# A two-helix minibinder against 3,4-dihydroxy-2-butanone 4-phosphate synthase

The starting design is a 63-residue minibinder that lays two helices across a loop-rich surface of its target, 3,4-dihydroxy-2-butanone 4-phosphate synthase from Verrucomicrobiota.

Target sequence: MTGPSKKGFDSVEEAIAAIAAGDMVVVTDDASRENEGDLIMAASKVNAESINQMLLHGRGLICVPLMTNQLTHLGINSMVAHNRESHRTDFTVSVDAASGITTGISAYDRAATISILGNPNARPEQLSQPGHVFPLRARPGGVLERAGHTEAAVDLASLAGLHPSGVICEILNEDGSMARLPELLRFKKKHGLKLISIASLIEYRHQREQLIEKELETPFPSTYGEFQLHVFRSVLDERRHHAITLGKLTRGETLVRVQTANPLSDVFRVKGAKGQESIETSLKKIKEAGKGVVLYMEPRRPKAKPAQKKKKKNAKNAPEKAMIPAPKMDFRDHGIGAQILASLGLRKILLLTRSRRKVVGLEGYGLEITDRILLR

Starting design: MKEFFEEYNREADELFEAYFKKYKRFKKNGGSDEDFREFFREFIKKYRALEQKFNERRRELKR

Structure prediction before any mutation:
């Protein structure tokens, strides 16, 4: 049994049962903060009435999270060749049912389209592109890979024993602003719905699954001190991540640097990149503190690049531009990093970072960022 | 009720027709991914506004 919900929140088990029954649930992405909430149901359970209820009560856009294998099976392609904005919603080409609808936009028509998307036996010719329903691509690791409503919907459907496809709708106030936790608590009570957080769903899955496997632990003598090296393999894609640790990583604040590997920045020190400096400063601070972790994550492999078709625009006004930009942390890899840190025994993190951006979903791993130290 | 659906359909058709035409040209001509993505971002913004507008009218009709 997953731990008890906070006041007003339901258990993940109750939400899974509701999803299995064809009900909607409310899912918020921060149980401790006033953050966004979505209505979520399984795509295989949709009908015109459920779509109408989402429109009437949620008031936001309706989208259909799907796994890549279902998208490929149905011949549904990405909207553009490359989506370079890593934190944006991953829309595919919109679709309609190829027959049995009128305009495609009504609750009845969208339900018909969604029923095809949520059917593992559907065939590509049952859909037309473009259309009025927007699929979203979910990460294969679900909320353990990316702490988003897209992934939560697929995970809930899967945990309910249904096809891993969902329907989500943002919950907005009457004035169009995002409903926050106080409004979501009233909303769930008014409509008799279960309310969970993505953090509780992460905790539920984390207790039952692992996405990493430790391969090696060995002494790591360094110019900066006598560290320990831990090597972890991601079971999803065989990437290997290296944690360089010092001291006992017990309860209490632990200095943590999470850096995505980029040899051009980290080893060869291309001008304008600060990868090596970030590692060096972090190791020195950890040595001074007597405990800490540098987590060095292997980046996801780039997919085959299409040929660039337009001429470079930067040739006109680019007197001194870095040819290779500094690497950025891929937020879609936060779940793997969080599992590694949790497996090392961390609870409270003092984060060494170049970014002020919020990292969400760590509660599900038993982790808390208590403060940040901005690296120059 | 019937008037509400007719008005919603009309405005939705106008919005989606612009999207469909832009998408079909993009696929046929192989235009810039960045230009289409910017168009799509603006389309989504307009679609959200459309849904909000008619959701307010749905609530009024249910009273």
């Amino acid at each position: 049994m997953t731990g008890p919900s906070k006041k007003g929140f339901d258990s993940v088990e109750e939400a899974i049962a509701a999803i299995a029954a064809g009900d909607m649930v409310v899912v918020t992405d921060d149980a401790s903060r006033e953050n966004e909430g979505d209505l979520i149901m399984a795509a295989s359970k949709v009908n015109a009435e459920s779509i109408n209820q989402m429109l009437l009560h949620g008031r936001g856009l309706i989208c259909v999270p799907l796994m890549t294998n279902q998208l490929t099976h149905l011949g549904i392609n990405s909207m553009v060749a490359h989506n370079r904005e890593s934190h944006r919603t991953d829309f595919t080409v919109s679709v309609d049912a190829a027959s049995g609808i009128t305009t495609g936009i009504s609750a009845y028509d969208r339900a018909a389209t969604i029923s095809i998307l949520g059917n593992p036996n559907a065939r590509p010719e049952q859909l037309s592109q473009p259309g009025h329903v927007f699929p979203l691509r979910a990460r294969p690791g679900g909320v353990l890979e990316r702490a988003g409503h897209t992934e939560a919907a697929v995970d809930l459907a899967s945990l309910a024993g249904l096809h891993p496809s969902g329907v989500i709708c943002e919950i907005l106030n009457e004035d169009g602003s995002m409903a926050r936790l106080p409004e979501l608590l009233r909303f769930k009570k008014k409509h008799g719905l279960k309310l969970i957080s993505i953090a509780s769903l992460i905790e539920y899955r984390h207790q039952r699954e692992q996405l990493i496997e430790k391969e090696l632990e060995t002494p790591f003598p360094s110019t900066y001190g006598e560290f320990q090296l831990h090597v972890f393999r991601s079971v999803l894609d065989e990437r290997r991540h290296h944690a360089i640790t010092l001291g006992k990583l017990t309860r209490g604040e632990t200095l943590v640097r999470v850096q995505t590997a980029n040899p051009l920045s980290d080893v060869f020190r291309v001008k304008g990149a600060k990868g090596q400096e970030s590692i060096e400063t972090s190791l020195k601070k950890i040595k001074e503190a007597g405990k800490g972790v540098v987590l060095y994550m292997e980046p996801r492999r780039p997919k085959a690049k299409p040929a660039q078709k337009k001429k470079k625009k930067n040739a006109k006004n680019a007197p001194e531009k870095a040819m290779i930009p500094a690497p950025k942390m891929d937020f879609r890899d936060h779940g793997i990093g969080a599992q590694i840190l949790a497996s090392l025994g961390l609870r409270k993190i003092l984060l060494l970072t170049r970014s002020r951006r919020k990292v969400v979903g760590l509660e599900g791993y038993g982790l808390e960022i208590t403060d940040r130290i901005l690296l120059r | 009720m019937k008037e509400f659906f007719e008005e919603y359909n009309r405005e939705a058709d106008e919005l989606f027709e612009a999207y469909f035409k832009k998408y079909k040209r993009f696929k046929k001509n192989g235009g810039s991914d960045e230009d289409f993505r910017e168009f799509f971002r603006e389309f989504i913004k307009k679609y959200r506004a459309l849904e909000q507008k008619f959701n307010e009218r749905r609530r009024e009709l249910k009273r």

Binder helix 1 sets aromatic side chains against target I105 and the loop from P130 to F134. Helix 2 covers target M79, F91 and L61, then reaches a charged area around target R59, R110, E170 and E174.

Every structure and outcome here is computed, and nothing has been measured. Each trial makes several replacements together in the best design so far.

## The end of helix 2 and the aromatic center

Trial 1. What does Q52N+N55L do, given that binder Q52 hydrogen-bonds to the backbone of target D175 and binder N55 rests against target R59?

Prediction: The variant ranks lower than the starting design, which is kept. L55 of the binder lies against target L56 and R59, but the shorter side chain at position 52 loses the hydrogen bond. That loss may outweigh the added packing.

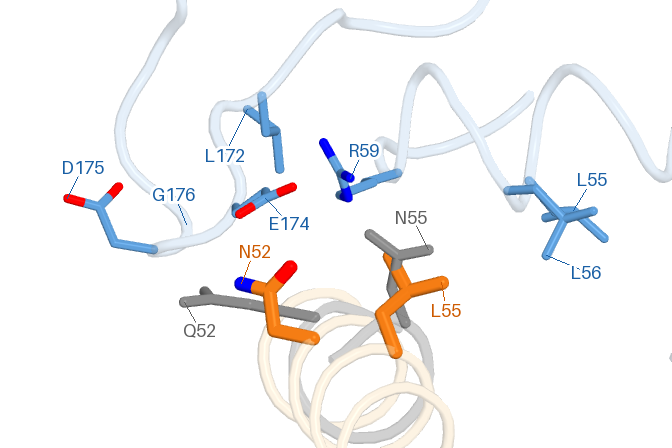
Q52N+N55L near target L56, R59 and D175, with old side chains gray, new ones orange and target residues blue. The close-ups each come from a single predicted structure, whose polar contacts are dashed; the description keeps to bonds found in a majority of the models.

Trial 2. Binder F16 sits against target I105, H132 and F134, binder R41 is near the like-charged target R88, and binder R59 forms a salt bridge with target E174. What follows from F16L+R41K+R59W?

Prediction: The design is far inferior by the score and has no reliable placement on the target. Losing an aromatic ring and a salt bridge could both matter, though there are no new contacts to check this against.

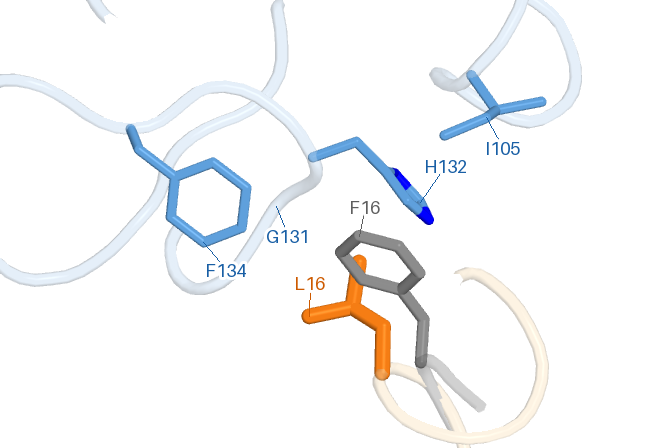
F16L beside target I105, H132 and F134.

Trial 3. How does F36Y+F43Y fare, where binder F36 touches target M79 and binder F43 meets target F134?

Prediction: It is predicted to bind much more weakly, and its position is uncertain. Each replacement adds only a hydroxyl, which suggests that at least one of these nonpolar sites lacks the room or a hydrogen-bond partner for it.

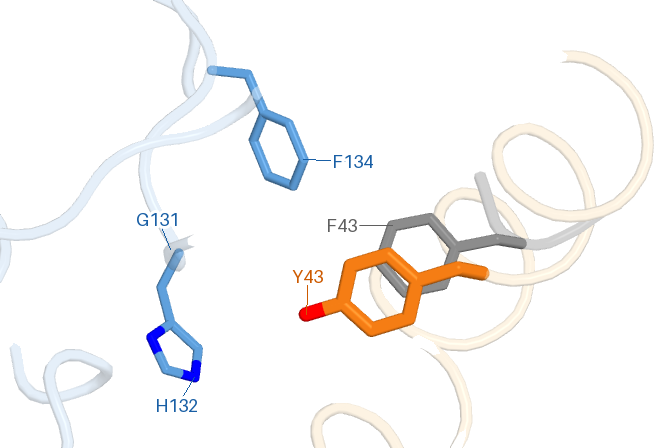
F43Y with target G131, H132 and F134.

Trial 4. Binder Y19 hydrogen-bonds to target S94 and leans on target F134, while binder E51 pairs with target R110. What happens with Y19W+E51R?

Prediction: This pair ranks far lower, with no dependable model of the complex. Tryptophan is bulkier and lacks the tyrosine hydroxyl, and arginine replaces the acidic half of a salt bridge with a positive charge. Either could be responsible.

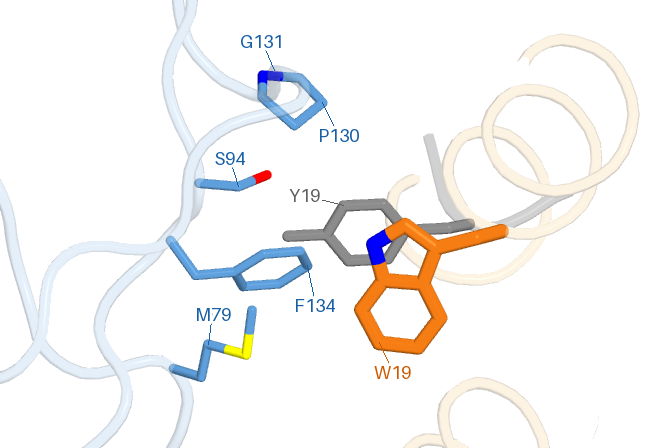
Y19W near target M79, S94 and F134.

Trial 5. What about F16I+R48Y+E56K? Binder F16 covers target I105, H132 and F134, binder R48 touches target L61 and forms a salt bridge with E170, and binder E56 grazes target E174.

Prediction: Much weaker binding is expected, and the binder cannot be placed with confidence. A branched isoleucine may be a poor substitute for the flat ring, and tyrosine cannot supply arginine's charge.

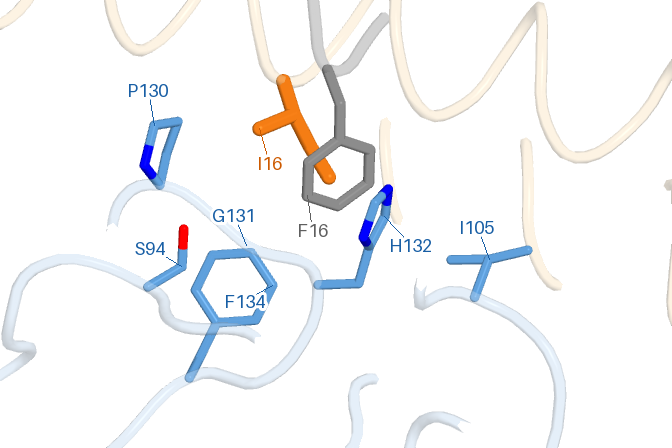
F16I among target I105, P130, H132 and F134.

## Around target L55 to L61, and the H132 loop

Trial 6. What does N9D+E51H+N55V do? Binder N9 brushes target I105, binder E51 forms a salt bridge with target R110, and binder N55 rests on target R59.

Prediction: The variant ranks higher and becomes the best design so far. Binder H51 hydrogen-bonds to the backbone of target L55 and G58 and fits against target L55, R59 and G60, while binder Y47 gains a bond to the backbone of target G60. Binder D9 and V55 make little or no contact, and binder Y8 lets go of target I105 and R110. The closer fit along this stretch may repay the lost interactions, but no single replacement can be credited.

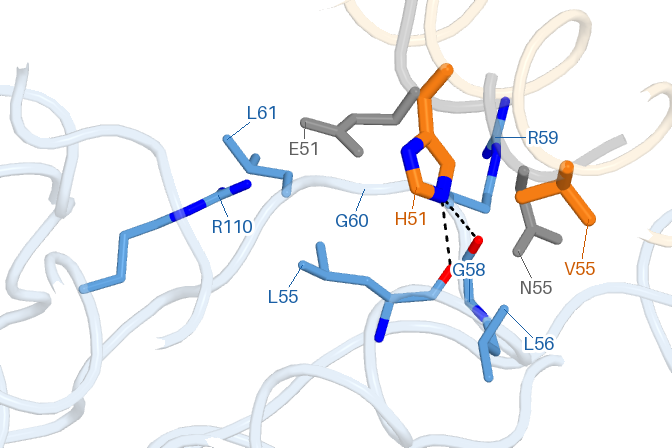
E51H+N55V with target L55, G58, R59, G60 and R110.

Trial 7. With binder F16 on target I105, H132 and F134, and binder R58 on target L56, what comes of F16W+R58V?

Prediction: It is inferior by the score to the trial 6 design. Tryptophan keeps the same partners, but valine scarcely reaches target L56, and binder Y47 loses its bond to target G60. Either the larger ring or the shorter side chain may shift how the helices sit.

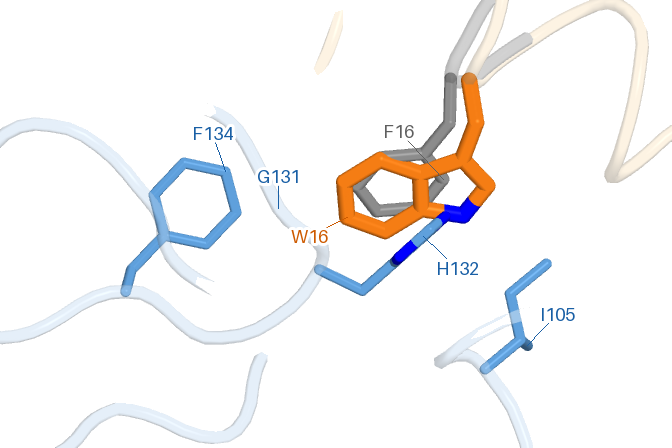
F16W against target I105, H132 and F134.

Trial 8. Binder D33 touches target V80 and hydrogen-bonds to target A81 and H82, while binder R48 lies along target R59 and pairs with target E170. How does D33K+R48L compare?

Prediction: It ranks far lower. Binder K33 retains only the contact with target V80, and binder L48 settles on target G60 and L61. Nonpolar contact apparently does not make up for the missing hydrogen bonds and salt bridge.

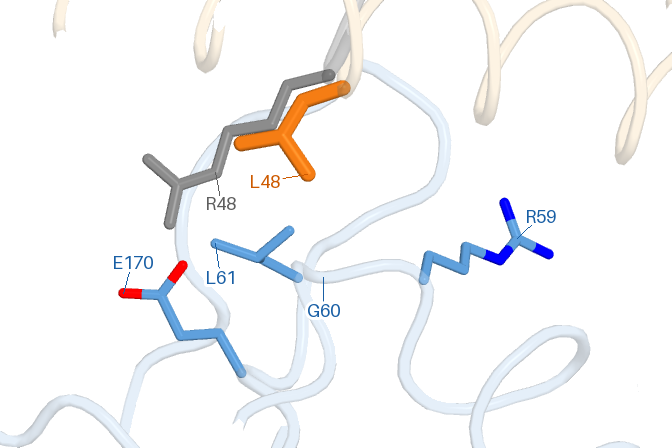
R48L near target R59, G60, L61 and E170.

Trial 9. What is the effect of R25E+R59E, when binder R25 has no lasting target contact and binder R59 hydrogen-bonds to the backbone of target L56 and E174?

Prediction: The design is predicted to bind more weakly. Neither glutamate holds a steady contact. Position 59 is the likelier cause, since it gives up hydrogen bonds and brings a negative charge toward target E174, though it is not tested alone.

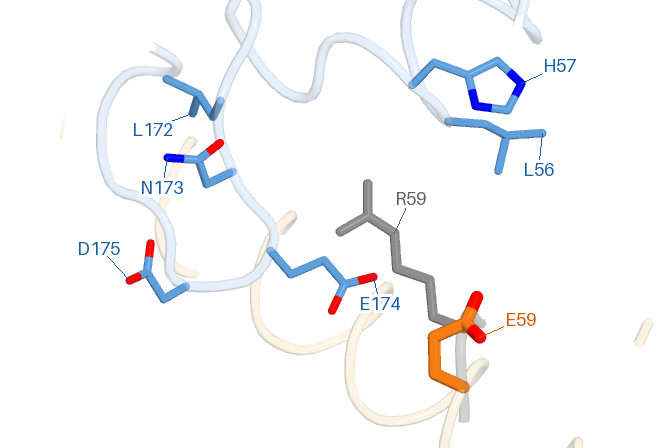
R59E with target L56, E174 and D175.

## Helix 1 along the P130 to F134 loop

Trial 10. What results from F16Q+R37M+E56K? Binder F16 spans target I105, H132 and F134, binder R37 meets target V80 and bonds to the backbone of target H82, and binder E56 skims target D175.

Prediction: By the score, this variant is far inferior. Binder Q16 bonds to the backbone of target G131 and still touches H132, but leaves I105 and F134. Binder M37 keeps only target V80. The new polar bond seems a poor exchange for the ring's broad packing and the arginine's bond.

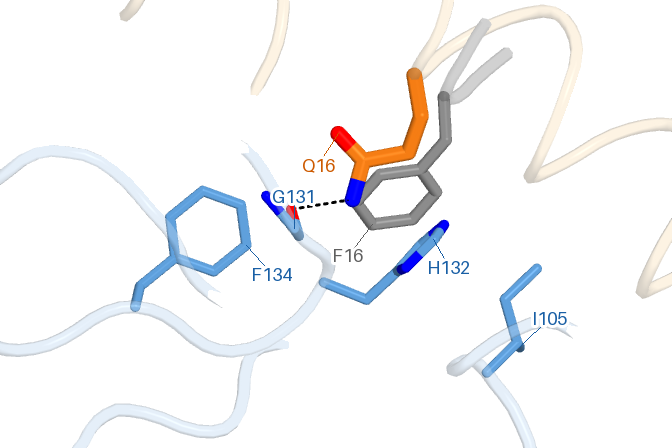
F16Q beside target I105, G131, H132 and F134.

Trial 11. Binder D13 lightly touches target T103 and I105, binder Y19 engages target S94 and F134, and binder F26 lies on target V80. Where does D13Y+Y19M+F26L rank?

Prediction: It ranks far lower, and no trustworthy arrangement emerges. Removing two aromatic rings from the interface is a plausible cause, but the added tyrosine could also interfere.

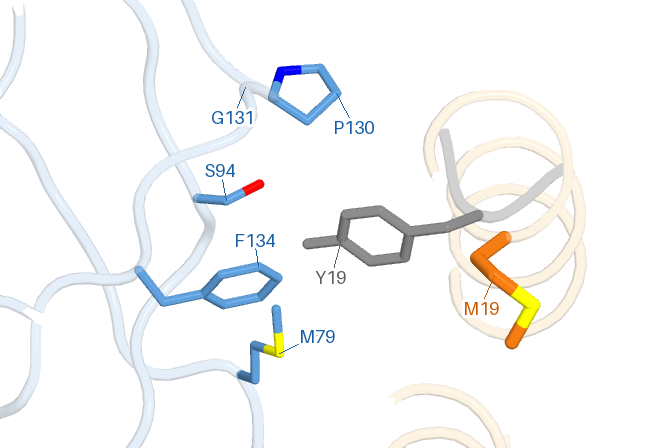
Y19M near target M79, S94 and F134.

Trial 12. What does F20R+Q52R+R59Q change? Binder F20 covers target P130, G131 and H132, binder Q52 meets target G176, and binder R59 bonds to the backbone of target L56 and E174.

Prediction: The modelled binding is much weaker. Binder R20 retains only target P130, binder R52 stays on target G176, and binder Q59 hardly reaches target E174. Reduced cover of the loop and the lost backbone bonds may both contribute.

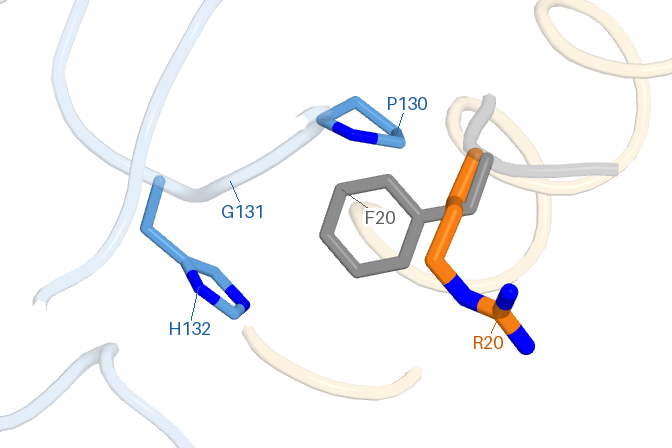
F20R with target P130, G131 and H132.

Trial 13. Binder D9 has no stable partner, binder Y19 contacts target S94 and F134, and binder Y23 rests on target V93 and P130. How does D9N+Y19L+Y23D do?

Prediction: The result is far inferior by the score. Binder N9 picks up target I105, but binder L19 loses steady contact and binder D23 only grazes target P130. The smaller side chains probably leave uncovered a surface that the tyrosines fill.

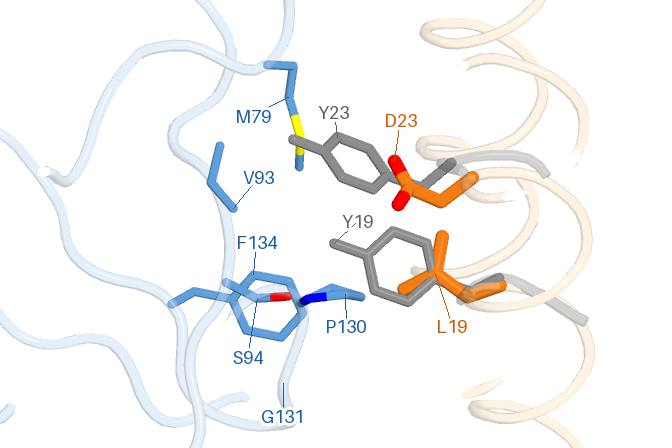
Y19L+Y23D near target V93, S94, P130 and F134.

## Helix 2 from target F91 to R59

Trial 14. What happens with F40L+I44K, where binder F40 nestles among target M79, F91 and F134, and binder I44 touches target L61?

Prediction: The variant is predicted to bind far more weakly and finds no convincing position. Leucine may underfill the hydrophobic site, and lysine would bring a charge against a nonpolar neighbor.

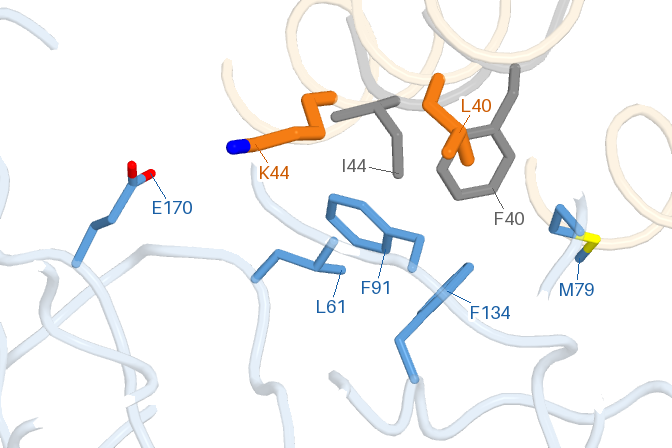
F40L+I44K among target L61, M79, F91 and F134.

Trial 15. And F40V+R58E, which replaces that same ring along with the binder arginine lying on target L56?

Prediction: This also ranks far lower, with the placement unresolved. Both trials that shrink binder F40 end alike, which points to a need for its large ring, although each includes another replacement.

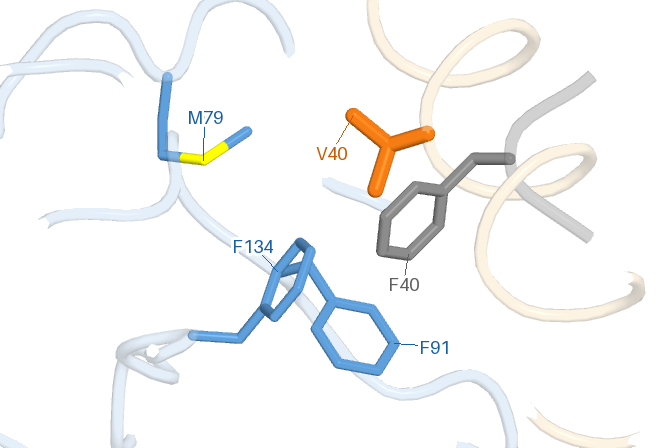
F40V with target M79, F91 and F134.

Trial 16. Binder D13 brushes target T103 and I105, while binder H51 bonds to the backbone of target L55 and G58 and lies against target R59 and G60. What does D13E+H51A do?

Prediction: It is superior by the score and becomes the best design so far. Binder E13 hydrogen-bonds to target H132, binder A51 touches only target R59, and binder F5 gains target N52, L55 and L56. The histidine's bonds disappear, as do those from binder Y19 to target S94 and binder Y47 to target G60. Glutamate's longer reach and the room freed by alanine may let the helices settle differently, but their effects cannot be separated.

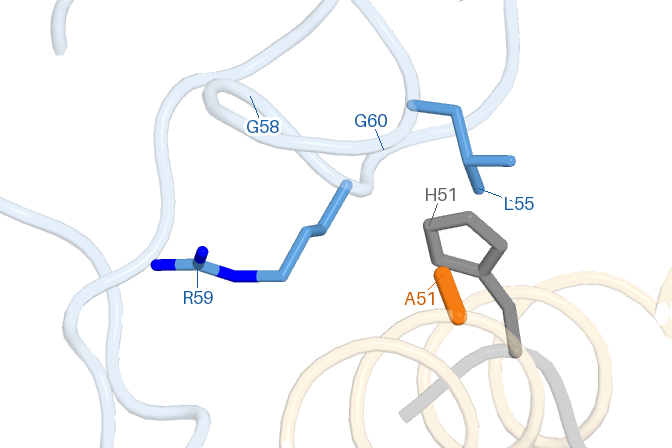
H51A beside target L55, G58, R59 and G60.

## The whole interface

The best design overall comes from trial 16 and ranks far higher than the start, from which it differs by N9D+D13E+E51A+N55V.

Final design: MKEFFEEYDREAEELFEAYFKKYKRFKKNGGSDEDFREFFREFIKKYRALAQKFVERRRELKR

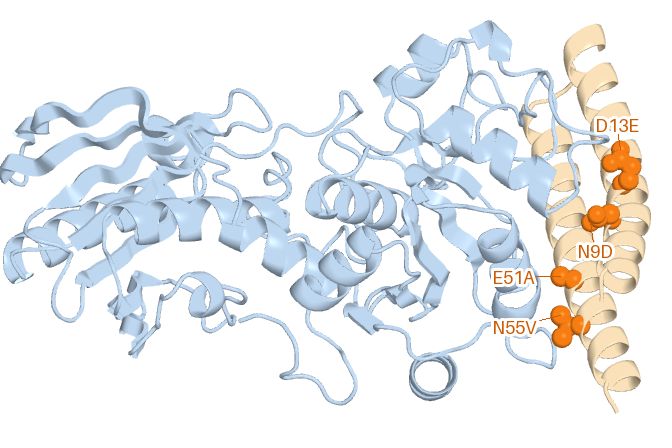
The final complex, with the target pale blue, the binder pale orange and side chains that differ from the start as orange spheres.

The predictions favor an aromatic core: binder F16, Y19, F20 and Y23 over target I105, V93 and the P130 to F134 loop, and binder F36, F40 and F43 against target M79, F91 and F134. Nonpolar binder I44 and aromatic Y47 extend this surface to target L61. Every trial that alters this core ranks lower, although always with more than one replacement.

Around the core, the favored design keeps binder D33 and R37 near target V80 and H82, and binder arginines 48 and 59 paired with target E170 and E174. Binder E13 and Q52 supply hydrogen bonds. Small, nonpolar residues at binder positions 51 and 55 suit the area around target R59, and the starting salt bridge to target R110 appears dispensable.

The predictions argue against shrinking or enlarging the core rings, adding hydroxyls or charges to the nonpolar contacts, and removing the arginines that face the target's acidic residues.